# Exploring a nanobody interface with a Kre9/Knh1-like domain

The target was a yeast cell wall synthesis Kre9/Knh1-like N-terminal domain-containing protein from Postia placenta, and the binder was a nanobody. All structures were computed, and every verdict rests on predicted interface quality, not measured affinity.

Target sequence: MLATATLVTPLVSASGMTVNLTTPTVWMRGTNVNETWSSGVGPYNSGLFSLLLVNTNDTEVTQYTLATNVPAYYDIIHFTVPTDVPVSSNYTLQAVNLTNYEDIYDQSGTFSID

Starting nanobody: QVQLQESGGGLVQAGDSLRLSCTTSGSISSIVNVGWFRQAPGEEREFGASITRGGYTYYADSVKGRFTISRDNAKNTVYLQMNSLKAEDTAVYYCAAEDVRRGLEPGNYHYWGQGTQVTVSS

Modelled complex:
């Protein structure tokens, strides 16, 4: 019951991954970009996450997987911005659990892809 | 491509200190971790210490407390300060780097220097 605060909080505290994503300014489709974060971990206590690109409008959320199995301690990744995503100013990045994309470790601010 | 160049090795007496340098050059923006390894004659290569892009340091038990890894980003150089050296620290010391562009495989060092000899006389 209200030992609940313990169950909710310790589960996140005990196994939660810290990823503090940098919010991109503007990406251009088809260009090479990087994404950075701060994790505060090293190789021996690092977890893995998937990096999602999320586009949200009033009625739906569309997500695209940019990378999976990303070591948190890297604090950087390079990739090519997908060409098959629409132009929009409503994108965010999410770092998520590998086996449960609803378990979001962090979300960036909103940015544009042209 | 990334190039690593070690320097600072030499002959010292037990109890002395020595600082090794590893200078990185080339396409270094993708380097996520730099480590120092060592190999004594007839032995397998052994991890010593590493420093991540985020500044996190990690040490093998055999050197913890005696060795300090650090980084000067302005010089693209990673240092290994070795204090209280012992005869068993005698080895060729290699720096190595993990490169995120080469894959997402933690602990897989993609680039290696040529090594620098450290000899500790007792």
């Amino acid at each position: 019951m209200l030992a609940t605060a313990t169950l909710v909080t310790p589960l996140v505290s005990a196994s939660g991954m810290t990823v503090n994503l940098t919010t991109p300014t503007v990406w251009m489709r088809g260009t090479n970009v990087n994404e950075t974060w701060s994790s505060g971990v090293g190789p021996y206590n690092s977890g893995l996450f998937s990096l999602l690109l999320v586009n949200t409008n009033d009625t739906e959320v569309t997500q695209y997987t940019l990378a999976t199995n990303v070591p948190a301690y890297y604090d950087i990744i390079h990739f090519t911005v997908p060409t098959d995503v629409p132009v929009s100013s409503n994108y965010t990045l999410q770092a998520v659990n590998l086996t449960n994309y609803e378990d979001i470790y962090d979300q960036s601010g909103t940015f544009s892809i042209d | 491509q990334v190039q690593l160049q070690e320097s600072g090795g030499g002959l010292v007496q037990a109890g002395d200190s020595l600082r090794l340098s590893c200078t990185t050059s080339g396409s270094i923006s993708s380097i996520v971790n730099v480590g120092w390894f060592r190999q004594a004659p007839g032995e397998e290569r052994e991890f010593g210490a590493s420093i991540t892009r985020g500044g996190y340091t990690y040490y093998a038990d055999s050197v913890k407390g005696r060795f300090t890894i650090s980084r000067d980003n302005a010089k693209n150089t990673v240092y290994l300060q070795m204090n209280s050296l012992k005869a068993e620290d005698t080895a060729v010391y290699y720096c190595a780097a993990e490169d995120v562009r080469r894959g997402l495989e933690p602990g897989n060092y993609h680039y290696w220097g040529q090594g620098t000899q450290v000899t500790v006389s007792s």

Numbering is sequential along each chain, not by an antibody scheme. Residues are the nanobody's unless marked as the target's.

The starting design sat over the target's helical Y73 and Y74. From CDR1, V32 touched target Y74 and N33 touched target Y73. In CDR2, T52, Y56 and Y58 covered the target loop from V41 to Y44, while R53 hydrogen-bonded to the backbone of target D75. In CDR3, E98 hydrogen-bonded to target Y73, and V100, R101, L104 and P106 lay along the target surface from V70 to H78.

Each mutant was built on the current lead, initially this design.

## Y58W/P106F

Benchmarked against the current lead, Y58W/P106F ranked far lower for predicted binding. Y58 had rested on target Y44, and P106 on target P71 and Y73. The mutant could not be placed reliably. Both replacements added bulk, so crowding was plausible but unconfirmed.

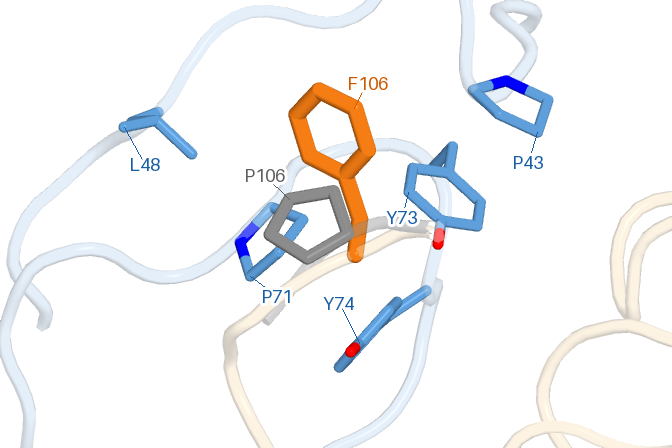
P106F near target P71, Y73 and Y74, with the old side chain gray, the new one orange and target residues blue. Dashes in these pictures mark polar contacts in a single prediction; the description keeps to bonds found in a majority of the models.

## S29T/E98T

Predicted binding after S29T/E98T deteriorated sharply. S29 in CDR1 had only grazed target I76 and H78, whereas E98 had hydrogen-bonded to target Y73. No dependable pose emerged, though the shorter threonine probably could not reach that tyrosine.

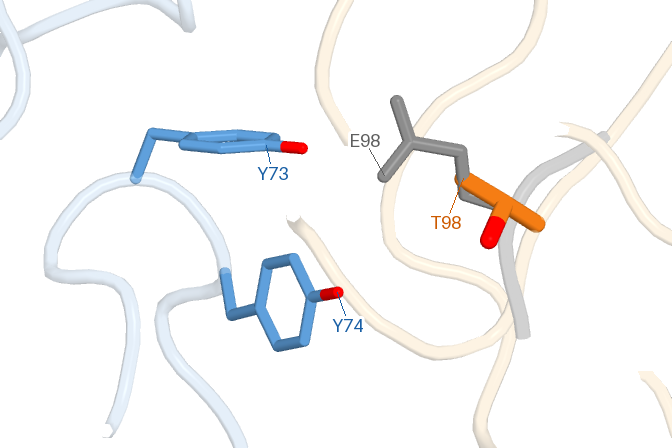
E98T, laid onto the earlier pose, beside target Y73 and Y74.

## T52W/L104I

For predicted binding, T52W/L104I was beneficial, and this mutant became the current lead. T52 had touched target P43 and Y73, and the broad tryptophan ring additionally reached target Y44 and Y74. I104 retained target P71 and Y74 but gave up the leucine's contacts with target V70 and I77.

The pose shifted: Y56 gained a hydrogen bond to the backbone of target G40, E98 switched from target Y73 to Y74, and N33 left target Y73. Wider aromatic packing may have helped, but neither replacement could be credited alone.

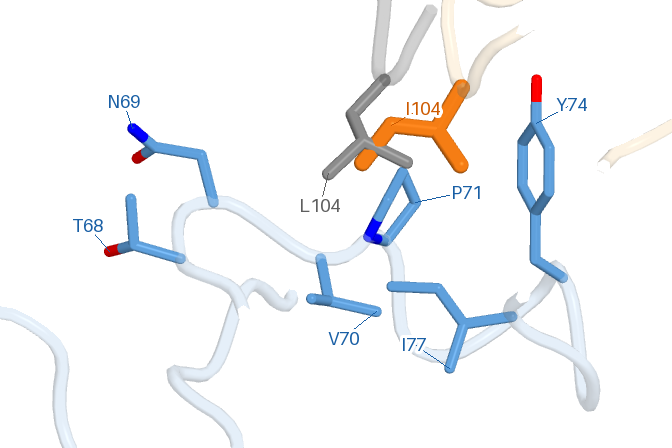
L104I among target V70, P71, Y74 and I77.

## V100F/R101H

Against the target, V100F/R101H was predicted to perform far worse than the current lead. V100 had nestled against the target's strand residues I76 and I77, and R101 against target H78. The pose became uncertain, perhaps because rings fitted poorly where a compact valine and flexible arginine had been.

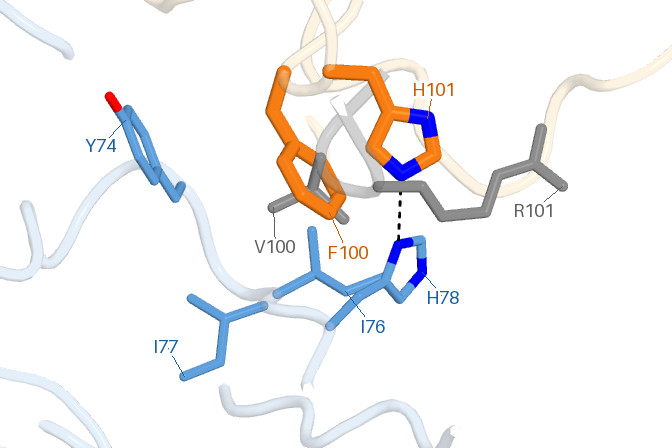
V100F/R101H near target I76, I77 and H78.

## Y56N/Y58L/V100W

With Y56N/Y58L/V100W, modelled binding fell steeply versus the current lead. The two CDR2 tyrosines had covered target G40 through Y44, a glycine- and proline-containing loop that suits flat rings. Both were removed while position 100 grew much larger, and no convincing pose remained to separate these effects.

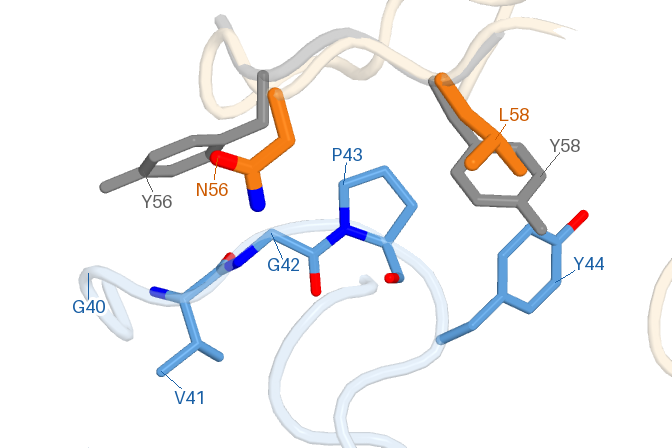
Y56N/Y58L, laid onto the earlier pose, along target G40 to Y44.

## R53T/R101K/I104K

Compared with the current lead, R53T/R101K/I104K ranked far lower for predicted binding. The arginines had leaned on target I76 and H78, and I104 on target P71 and Y74. The mutant's placement was unreliable, but a charged lysine at 104 seemed ill-suited to that nonpolar patch.

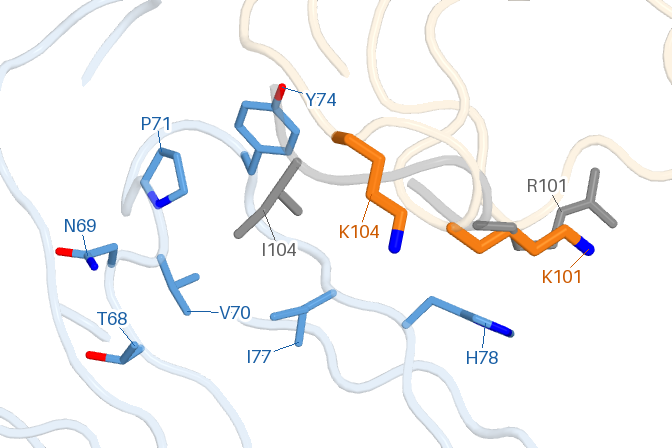
I104K/R101K, laid onto the earlier pose, near target P71, Y74 and H78.

## R53F/E98V

Computed binding after R53F/E98V worsened greatly. F53 kept the arginine's contact with target I76 and added target T36 and D75, but valine could not reproduce the E98 hydrogen bond to target Y74. As the pose moved, W52, Y58 and I104 lost target Y44, P43 and P71, respectively. These losses apparently outweighed the local gain.

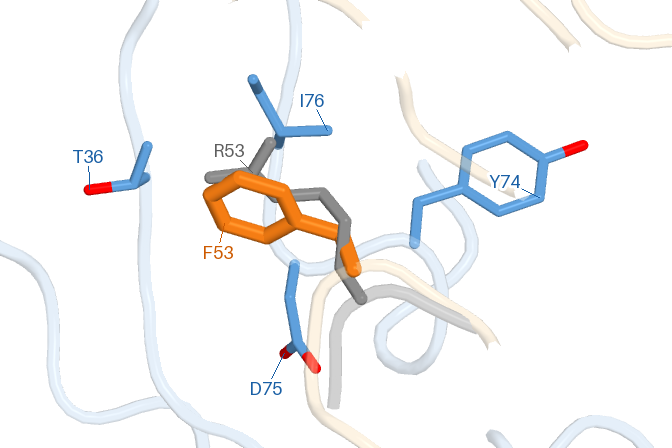
R53F beside target T36, D75 and I76.

## Y56W/T57I/G107L

Y56W/T57I/G107L was strongly detrimental to predicted binding. W56 still covered target V41 to P43, but its backbone hydrogen bond went to target V41 instead of G40. T57 and G107 had merely brushed the target, and their larger replacements found no stable partner. P106 lost target Y74, possibly because replacing the neighboring glycine constrained CDR3.

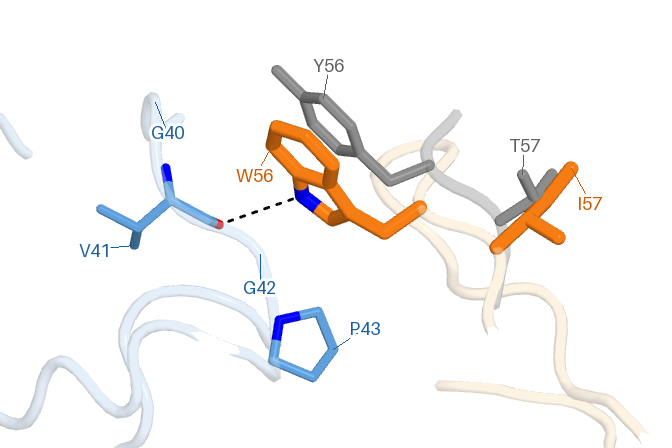
Y56W/T57I along target G40 to P43.

## W52L/R101Q/I104W

W52L/R101Q/I104W was expected to perform far worse than the current lead. It removed the ring touching target P43, Y44, Y73 and Y74, shortened the side chain on target H78, and added bulk beside target P71. Without a trustworthy pose, the cause remained open.

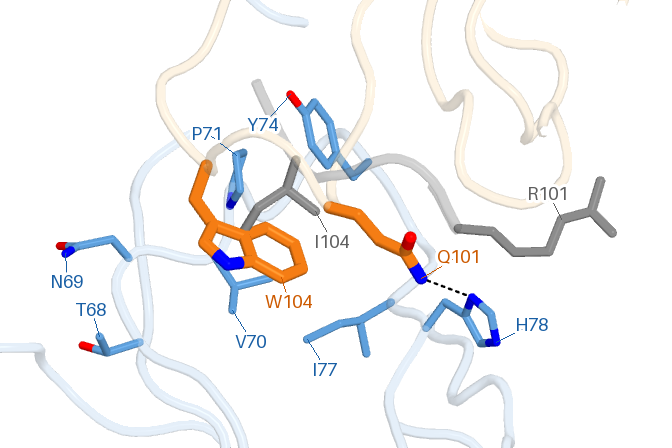
I104W/R101Q near target P71, Y74 and H78.

## S30Q/R53I/E98I

With S30Q/R53I/E98I, predicted binding declined. Q30 preserved the serine's hydrogen bond to target N34, but I53 only skimmed target I76 and I98 lost the glutamate's bond to target Y74. In the shifted pose, V100 gained target H78, while V32 left target Y74 and W52 left target P43 and Y44. Removing the polar anchor may have loosened the fit.

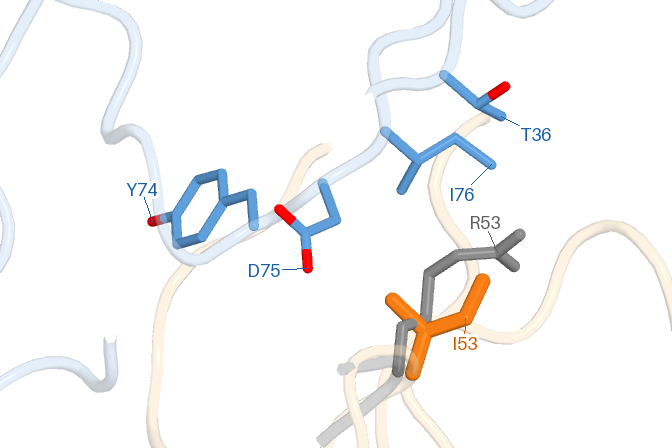
R53I near target Y74, D75 and I76.

## V32L/R53I/Y58I

Set against the current lead, V32L/R53I/Y58I ranked much lower for predicted binding. I53 maintained contact with target I76, but L32 lost it, and I58 kept target P43 without the tyrosine's reach to target Y44. W52 also left target Y44, and E98 left target Y74. A new I104 backbone hydrogen bond to target Y74 apparently did not compensate.

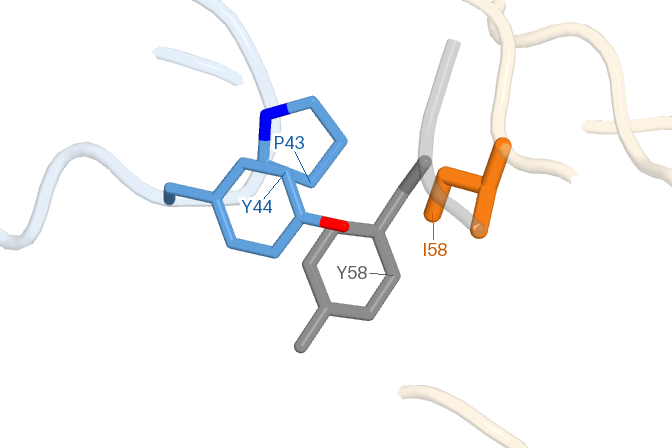
Y58I beside target P43 and Y44.

## V32F/I104D/P106V

Modelled binding after V32F/I104D/P106V deteriorated severely. All three original residues had touched target Y74. No reliable pose was found, although a larger ring at 32 and a charge at 104 could each have disturbed packing around that tyrosine.

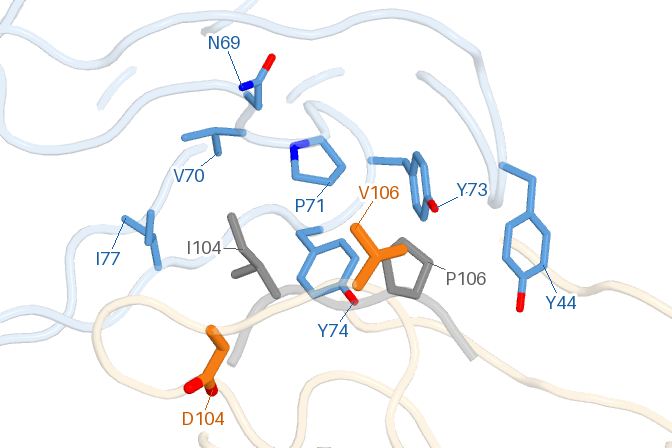
P106V/I104D, laid onto the earlier pose, near target Y44, P71 and Y74.

## R101W/R102S/I104D

For predicted binding, R101W/R102S/I104D was highly detrimental. W101 extended from target H78 to F79, and position 102 stayed unengaged. D104 lost the isoleucine's contacts with target P71 and Y74, consistent with that patch disfavoring charge. The pose also shifted, separating W52 from target Y44 and V100 from target I77.

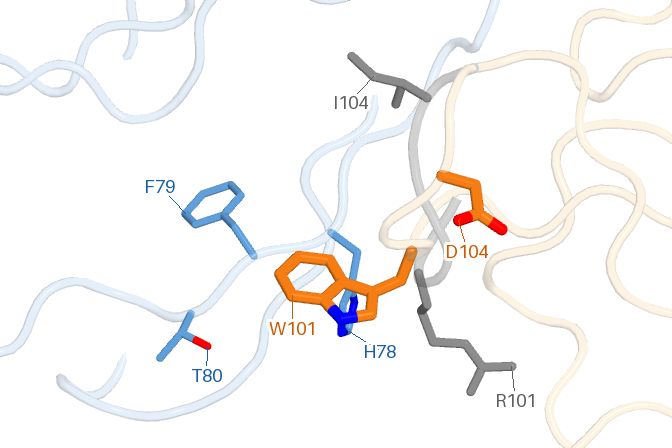
I104D/R101W, with the old binder laid onto the new pose, shown with target H78, F79 and T80.

## V32I/Y56T

Against the target, V32I/Y56T fared far worse than the current lead in the prediction. V32 had touched target Y74 and I76, while Y56 had spanned target G40 to P43. The pose was unresolved, but threonine was probably too small to cover that loop.

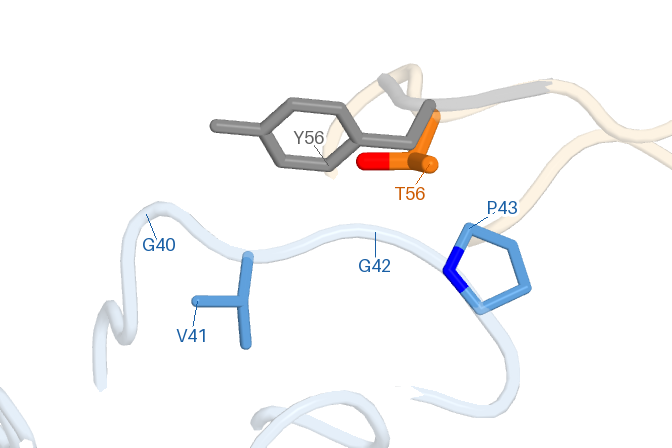
Y56T, laid onto the earlier pose, along target G40 to P43.

## R53P/I104F/P106A

With R53P/I104F/P106A, predicted binding held about steady, and the current lead was retained. P53 touched target D75 instead of I76. F104 added target V70 and I77 to the isoleucine's contacts, and A106 kept the proline's packing while gaining a backbone hydrogen bond to target Y74. W52 lost target Y44 and V100 lost target I77, so gains and losses may have cancelled.

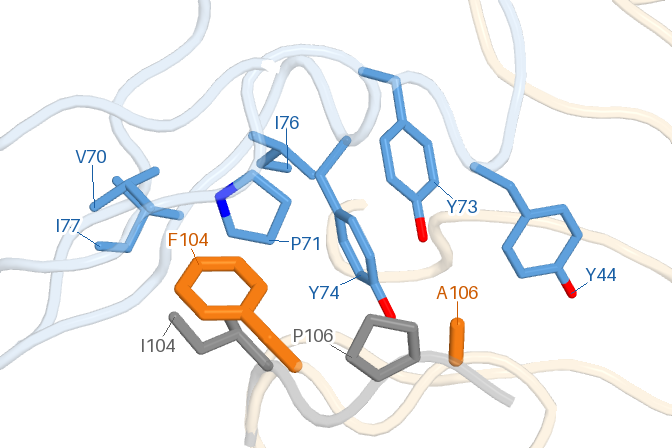
I104F/P106A among target Y44, V70, P71, Y74 and I77.

## S30D/W52T/E105Y

Benchmarked against the current lead, S30D/W52T/E105Y ranked higher for predicted binding and replaced it. Position 30 exchanged a hydrogen bond to target N34 for one to target H78, a suitable partner for a carboxylate. The restored T52 touched only target P43. Y105 hydrogen-bonded to target Y74, which E105 had scarcely touched, but did so through its backbone.

The pose shifted, restoring hydrogen bonds from R53 to the target D75 backbone and from E98 to target Y73. Y56 traded target G40 and P43 for a hydrogen bond to target N45. This polar network may explain the gain, though no replacement was isolated.

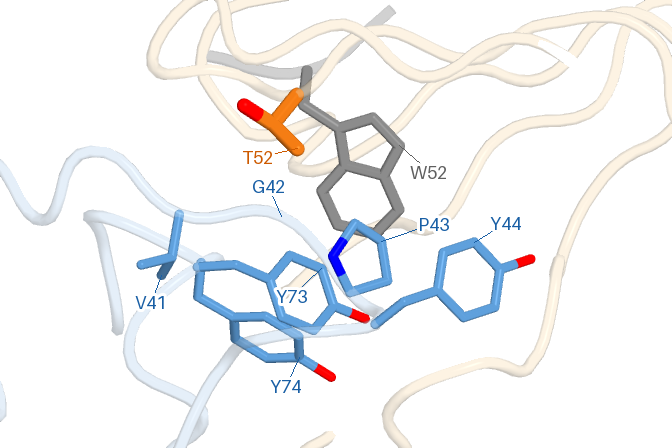
W52T near target P43, Y44, Y73 and Y74.

## V100Y/I104L

Predicted binding after V100Y/I104L deteriorated sharply. Y100 traded target I76 for I77 and formed hydrogen bonds with target H78. However, L104 merely grazed target Y74, where isoleucine had packed on target V70, P71 and Y74. D30 lost its packing on target H78, and Y105 its backbone bond. Leucine had packed well in the starting design, so its fit probably depended on its neighbors.

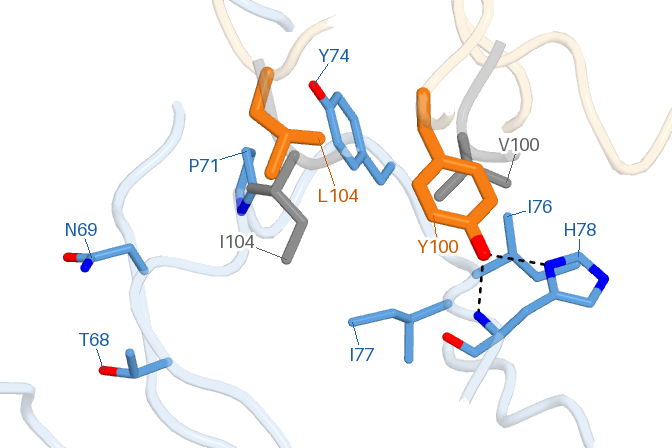
V100Y/I104L near target P71, Y74, I77 and H78.

## T52W/R101S

T52W/R101S was strongly detrimental to predicted binding. W52 added target Y73 and Y74, and S101 packed on target H78, which the arginine had only brushed. But the pose shifted, breaking the hydrogen bonds of R53, Y56 and E98 to target D75, N45 and Y73. Tryptophan had featured in an earlier improvement, suggesting that its value depended on context.

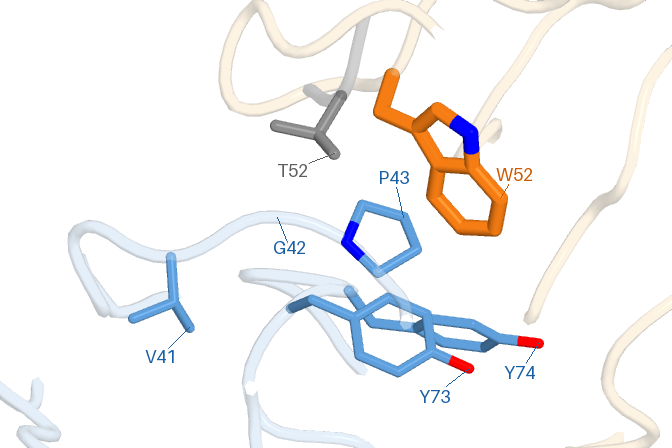
T52W beside target P43, Y73 and Y74.

## The resulting design

The best design overall came from S30D/W52T/E105Y. It carried S30D/L104I/E105Y relative to the start, had a confidently modelled interface, and ranked far above the starting design for predicted binding.

Final nanobody: QVQLQESGGGLVQAGDSLRLSCTTSGSISDIVNVGWFRQAPGEEREFGASITRGGYTYYADSVKGRFTISRDNAKNTVYLQMNSLKAEDTAVYYCAAEDVRRGIYPGNYHYWGQGTQVTVSS

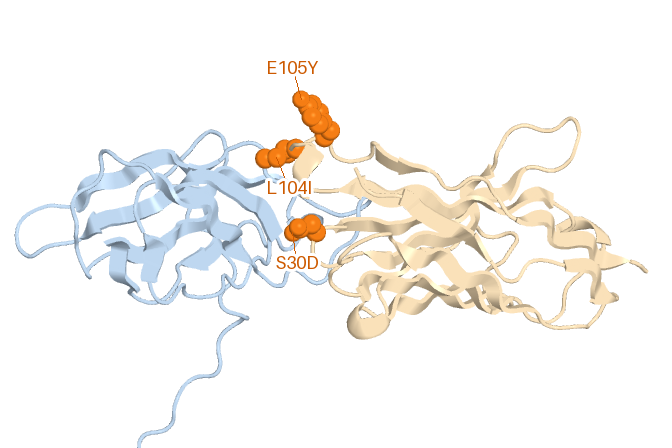
The final complex, with the target pale blue, the binder pale orange and side chains differing from the start as orange spheres.

## What this target wants

The predictions favored a binder centered on target Y73 and Y74, with glutamate at 98 for hydrogen bonding, compact valines at 32 and 100, and backbone hydrogen bonds from 105 and 107. Position 104 suited a hydrophobic residue against target P71 and Y74, with isoleucine in the best design and P106 packing nearby.

At the edges, they favored tyrosines at 56 and 58 over the target's V41 to N45 loop, aspartate at 30 facing target H78, and arginine at 53 reaching the target D75 backbone. Threonine at 52 was compatible with that arrangement.

Mutants that put charge at 104, removed E98, replaced either CDR2 tyrosine, or enlarged 32 or 100 all lost predicted binding, although each carried other replacements too. Extra local contacts were generally not favored when they came at the expense of existing anchors.